The target is a MarR family winged helix-turn-helix transcriptional regulator from Duodenibacillus.

Target sequence: MRTNKHTPSPAQELPRKIARLHALTRARIEALLAQHGITDIEPCHGDIFTVLFAEKSLPLTELAAKTHRCKSTVSVMVGRLVKAGWLQKTADPEDARRITVALTEKGRKIEGIFEAVSEALIKDLSAGFTEEELRVFEGLMDRMSGNFS

Starting minibinder sequence: MTYADVLAIFDYLLAQSGMSPEEKKRKRGTFVDLVALAMRRQGVGDDINAEVSEENLKRLMKQMMFLLIFPD

Modelled complex:
């Protein structure tokens, strides 16, 4: 029976272990992207790409609306992605003051890489677990999350 | 499987994420817009009880994964 106050209980370890697993997952995503030669796309850029995969090109204002971010934030993100060669800007043919954002040829190739990264991450997280173990873990996480409702 | 079902799946998965409330709101807004686009392309208007085509289901599941895997 453990009575040593210097040995944390399982409950006392939860905040630290949750934070560490989150950090490891993010680091793994970055490592997987780097394996595909992508080191200049941050996770926060994923929504911009996801929308552009579906729409191909959009006015900057519409891209901001569809990612639900203010135009200034999206403009900065797009500017960085243009400098890195993932996106391109063109003047709207009907209104030169209006900027259209589109994927470059290099940028179009990212969709397959995102698919591969997603699949690899799921495989890594689930490695060594049975389906029953994952189901129990999901249920425990759901119950724990419910404590904060 | 209907478009309402797809939205419910996304809402469930998003609730289980570690994202901030602000980030969850943005991600949900983005996915709702992607669902609306898929519905327009399928020709079902605003009928969220319409059945999702196999093509659109594959696309929406991929989009859902991208939004959840790459948090802010």
């Amino acid at each position: 029976m453990r009575t040593n106050k210097h040995t944390p209980s399982p409950a006392q370890e939860l905040p630290r272990k949750i934070a560490r697993l989150h950090a490891l997952t993010r680091a793994r995503i970055e490592a997987l992207l780097a394996q595909h030669g992508i080191t200049d796309i941050e996770p926060c850029h994923g929504d911009i790409f996801t929308v552009l995969f579906a729409e191909k090109s959009l006015p900057l204002t519409e891209l901001a609306a569809k990612t639900h971010r203010c135009k200034s934030t999206v403009s900065v993100m797009v500017g960085r992605l243009v400098k890195a060669g993932w996106l391109q800007k063109t003047a709207d043919p009907e209104d030169a003051r209006r900027i259209t954002v589109a994927l470059t040829e290099k940028g179009r190739k990212i969709e397959g890489i995102f698919e591969a990264v997603s699949e690899a991450l799921i495989k890594d997280l689930s490695a060594g677990f049975t389906e029953e173990e994952l189901r129990v873990f999901e249920g425990l996480m759901d119950r724990m999350s419910g404590n904060f409702s | 499987m209907t478009y309402a079902d797809v939205l419910a799946i996304f809402d469930y998965l998003l609730a289980q994420s570690g994202m901030s409330p602000e980030e969850k709101k943005r991600k949900r807004g983005t996915f709702v817009d992607l669902v609306a686009l898929a519905m327009r392309r399928q020709g079902v208007g605003d009928d969220i009880n319409a059945e999702v085509s196999e093509e659109n289901l594959k696309r929406l599941m991929k989009q859902m994964m991208f939004l959840l895997i790459f948090p802010d």

All structures and outcomes here are computed predictions, not measurements.

## Step 1: Y12F/L34Y

Y12F/L34Y scores far below the starting design, which remains the incumbent. Binder Y12 hydrogen-bonds to target D142, and L34, in helix 2, grazes target T50 and A54. The variant cannot be placed reliably. Loss of the hydroxyl or crowding by the larger Y34 could be responsible.

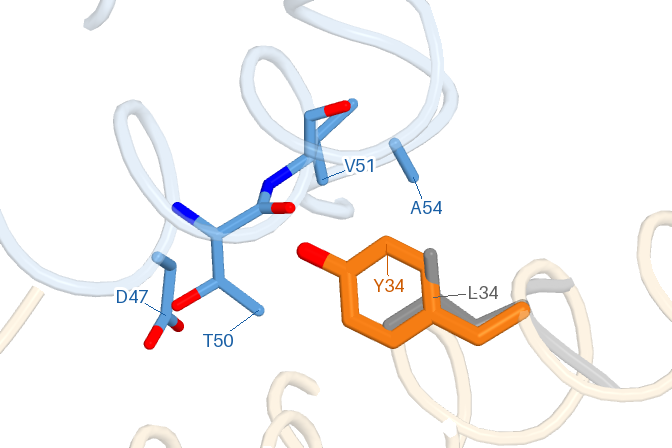
L34Y laid onto the incumbent's pose near target D47, T50, V51 and A54, with the old side chain gray, the new one orange and target residues blue. Each close-up shows one of several predicted models, with close polar atoms joined by dashes; only those that persist from model to model count as bonds in the text.

## Step 2: T30E

The predicted effect of T30E is strongly negative. Binder T30, in helix 2, hydrogen-bonds to the backbone of target K66. Glutamate is longer and lacks a hydroxyl donor, so it probably suits this close approach poorly, although the variant gives no dependable pose to inspect.

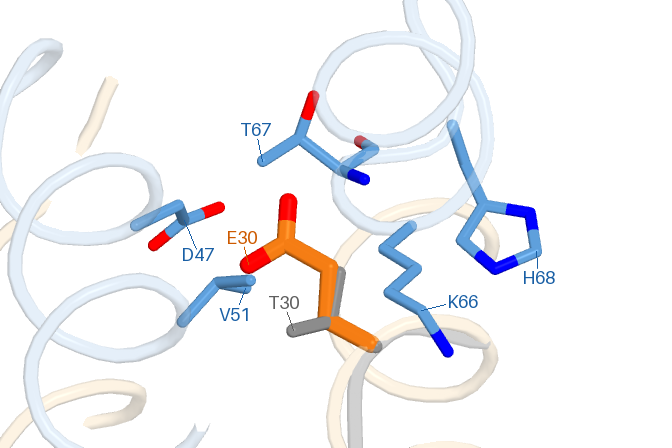
T30E laid onto the incumbent's pose near target D47, V51, K66, T67 and H68.

## Step 3: Y12P

With Y12P, the modelled interface improves, and the variant becomes the incumbent. Proline gives up the hydrogen bond to target D142 and makes no lasting contact, while binder D72 gains packing against target C44. Proline may reshape helix 1, but the contacts do not clearly explain the gain.

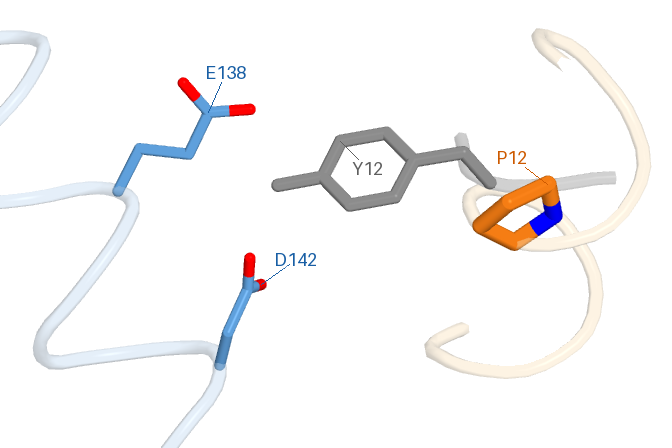
Y12P with target E138 and D142.

## Step 4: K27I/K62Y

K27I/K62Y comes out far behind in the prediction. In the incumbent, K27 in helix 2 forms a salt bridge with target D47, and K62 in helix 3 pairs with target E111 and E115. Removing both positive charges plausibly explains why no reliable complex emerges, though their contributions cannot be separated.

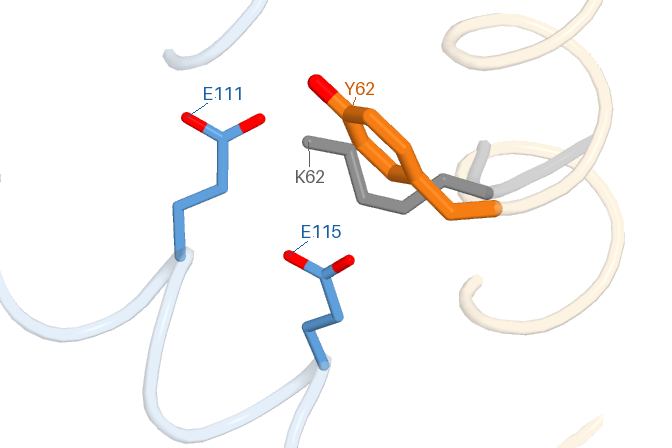
K62Y laid onto the incumbent's pose beside target E111 and E115.

## Step 5: P21E/E23T

P21E/E23T leaves the prediction essentially unchanged and is not kept. Neither helix 2 position engages the target consistently before or after mutation, which may explain the tolerance.

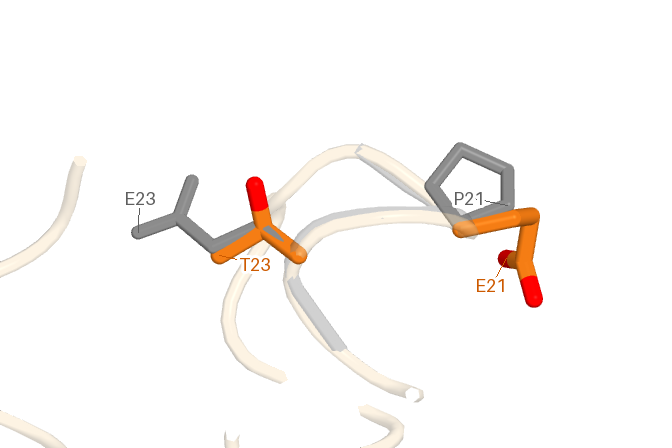
P21E/E23T, with no target residue near enough to draw.

## Step 6: I48E/P71H

The predicted effect of I48E/P71H is positive, and both loop mutations are carried forward. Binder position 48 has no persistent target contact in either form. P71 only brushes target R26, P43 and C44, whereas H71 makes a backbone hydrogen bond to target R26. Binder K62 also gains packing against target E111, and D72 no longer lies near the like charge of target D47. A better-seated tail is a plausible cause, but neither mutation is tested alone.

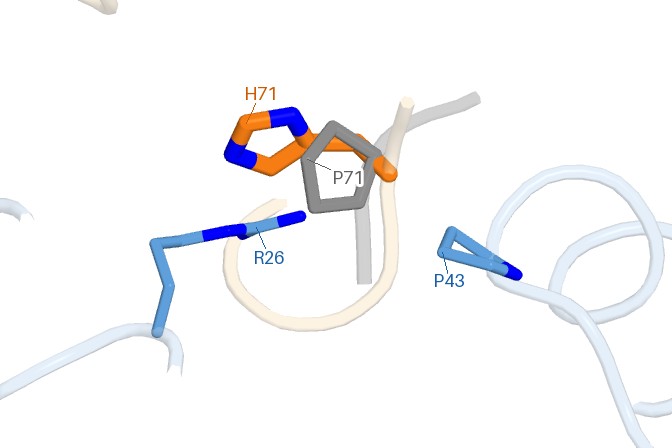
P71H with target R26 and P43.

## Step 7: L13Q

L13Q scores far below the incumbent. Binder L13, in helix 1, has no regular partner on the target, so lost contacts do not explain why the variant cannot be positioned with confidence. Polar glutamine may instead disturb the binder's own hydrophobic packing.

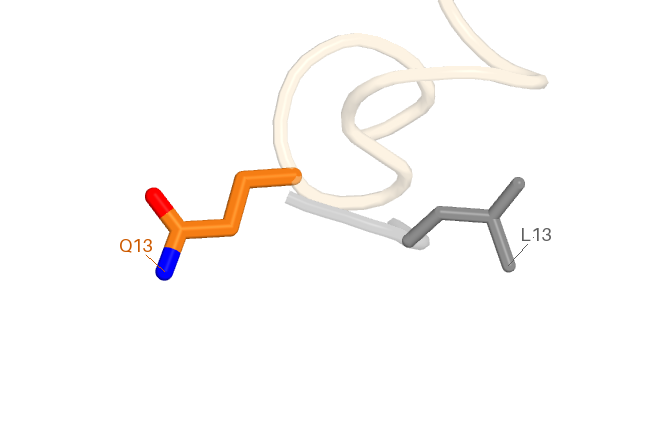
L13Q laid onto the incumbent's pose, with no target residue in drawing range.

## Step 8: D72W

With D72W, the modelled interface deteriorates. The binder's terminal aspartate rests against target C44, while tryptophan lies against target R26 and P43. Binder H71 loses its hydrogen bond to target R26, and binder F70 and K62 lose packing with target L33 and E111, respectively. The bulky ring appears to gain its contacts at the expense of others.

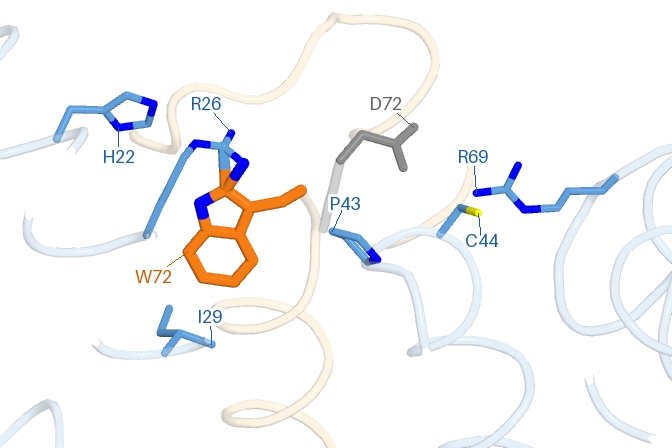
D72W with target H22, R26, I29, P43, C44 and R69.

## Step 9: L37N

L37N scores about level with the incumbent and is not retained. In helix 2, leucine's packing against target A54 and E55 gives way to an asparagine hydrogen bond with E55, while binder R41 loses its bond to the A54 backbone. The gain and losses may roughly cancel.

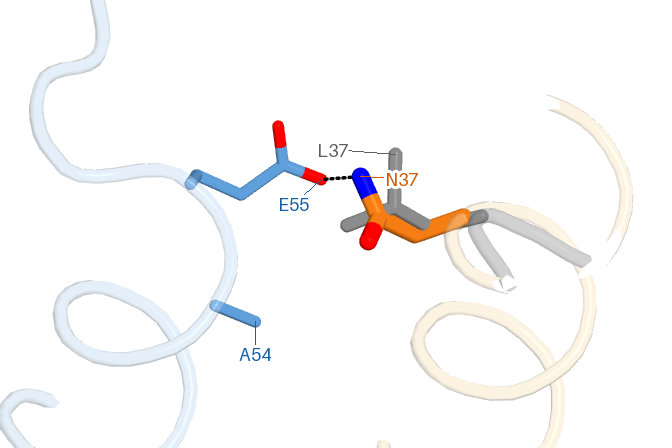
L37N with target A54 and E55.

## Step 10: R40K/Q63T

R40K/Q63T comes out ahead in the prediction and becomes the incumbent. Binder R40, in helix 2, sits near the like charge of target K66, whereas K40 has no sustained target contact. In helix 3, Q63 packs against target T50, which the shorter threonine only skims. Reduced repulsion or an easier fit at T50 could contribute, but neither mutation can be credited separately.

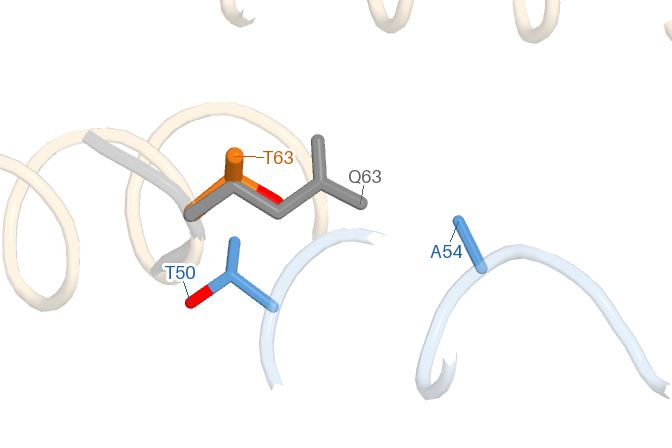
Q63T with target T50 and A54.

## Step 11: I69Y

I69Y has a strongly negative predicted effect. Binder I69, in helix 3, nestles against target I29, S118 and L121. Tyrosine keeps I29 and reaches target L33 but loses the other two, suggesting that this largely nonpolar site fits a compact aliphatic side chain better than a long, hydroxyl-bearing ring.

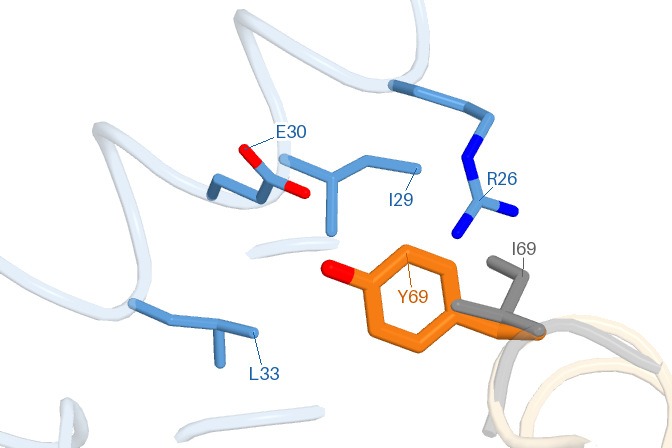
I69Y near target R26, I29, E30 and L33, with the old binder laid onto the new pose.

## Step 12: R26F/K62E

R26F/K62E falls far behind in the prediction and yields no trustworthy pose. Binder R26, in helix 2, lies against target H68 and R69 despite sharing the latter's charge. Phenylalanine would remove that repulsion, but K62E puts an acid where lysine pairs with target E111 and E115. The charge reversal is a likely cause, although R26F may contribute.

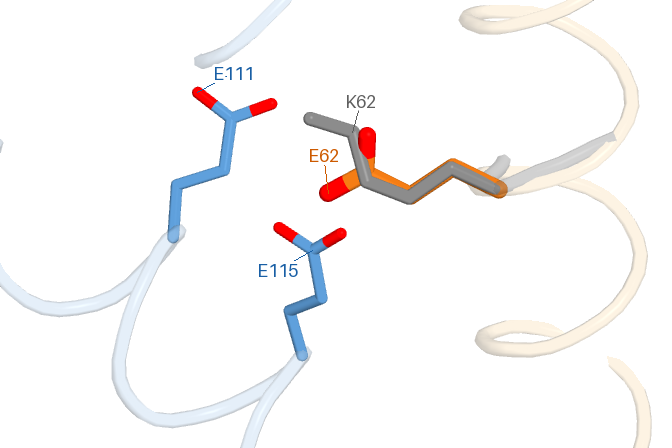
K62E laid onto the incumbent's pose beside target E111 and E115.

## Step 13: D33N/K62R

D33N/K62R scores far below the incumbent. Binder N33, in helix 2, keeps the hydrogen bond to target H68, and R62 keeps the salt bridges to target E111 and E115, losing only the packing against E111. These small differences do not explain so large a decline. Aspartate's charge, lysine's shape or both may matter.

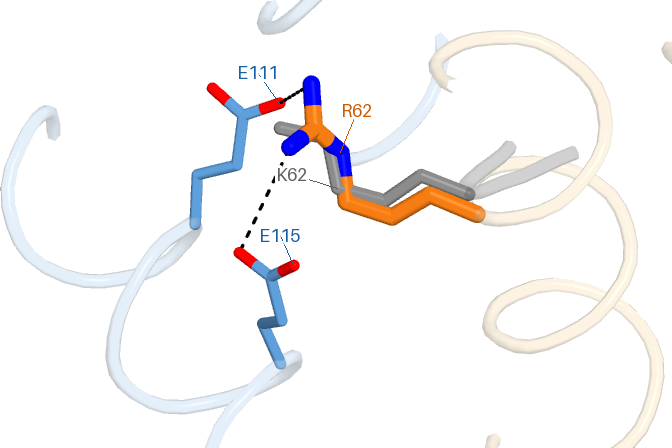
K62R with target E111 and E115.

## Step 14: E23T

The predicted effect of E23T alone is neutral, so the incumbent stands. Binder position 23 again makes no stable target contact. Elsewhere, binder R41 gains a salt bridge to target E55 and D72 loses one to target R69, possibly an even trade.

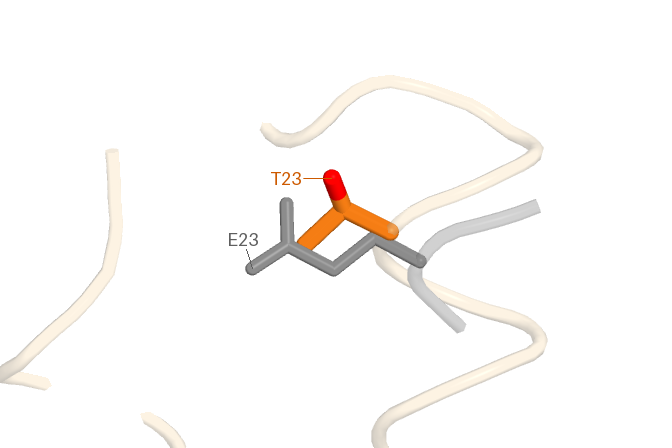
E23T, with no target residue close enough to show.

## Step 15: D33T

The modelled interface deteriorates sharply with D33T. Threonine leans on target K66 and loses aspartate's hydrogen bond to target H68. Binder D72 also loses its salt bridge to target R69, and new packing of binder L34 and L67 against target T50 and D47, respectively, does not compensate. Together with step 13, this suggests a preference for a carboxylate beside this basic stretch of the target.

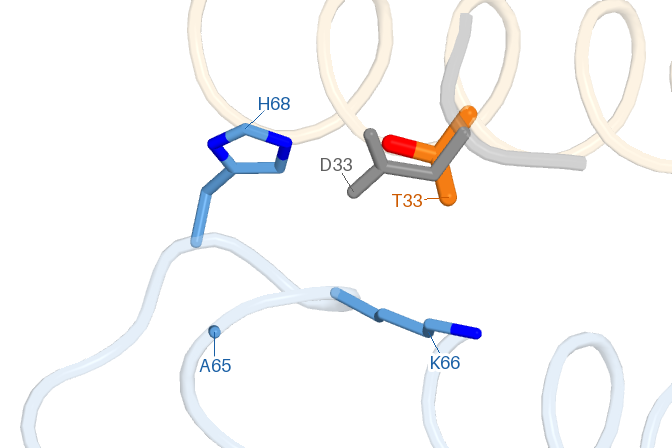
D33T with target A65, K66 and H68.

## Step 16: F66A

F66A comes out far behind in the prediction. The ring of binder F66, in helix 3, contacts target F53, E111, F114 and E115, whereas alanine makes only a glancing contact with target T50. Binder K62 also loses its salt bridge to E111. The ring probably both fills an aromatic pocket and steadies the neighbouring charge pair.

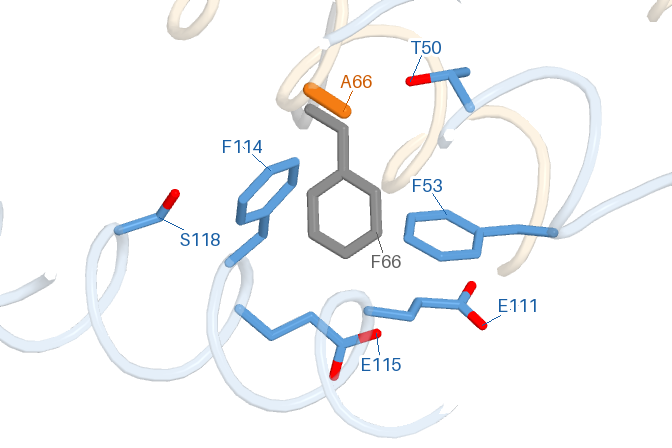
F66A with target T50, F53, E111, F114, E115 and S118.

## Final design and target preferences

The best design is that of step 10. It carries Y12P/R40K/I48E/Q63T/P71H and scores far above the start, with a confidently predicted interface.

Final sequence: MTYADVLAIFDPLLAQSGMSPEEKKRKRGTFVDLVALAMKRQGVGDDENAEVSEENLKRLMKTMMFLLIFHD

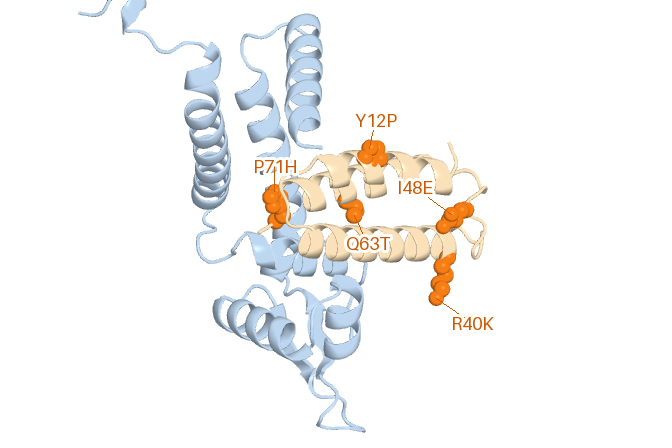
The final complex, with the target pale blue, the binder pale orange and side chains that differ from the start as orange spheres.

The predictions favor a hydrophobic patch around the end of binder helix 3: aromatic F66 against target F53 and F114, and aliphatic I69 against target I29 and L121. Binder F70, never varied, extends this patch to target V117. Alongside it, they favor lysine at binder position 62, facing target E111 and E115, although that position changes only in double mutants.

On helix 2, the predictions favor short polar residues: T30 for the backbone of target K66 and acidic D33 for target H68. Binder K27 supplies a positive partner for target D47. In the tail, H71 hydrogen-bonds to target R26 and D72 pairs with target R69.

Binder positions 21, 23 and 37 tolerate the mutations tried. The predictions argue against large aromatics at 69 or 72, a truncated side chain at 66, glutamate at 30, loss of the charge at 33 and glutamine at 13. Less certainly, they also disfavor replacing the lysines that face the target's acidic residues.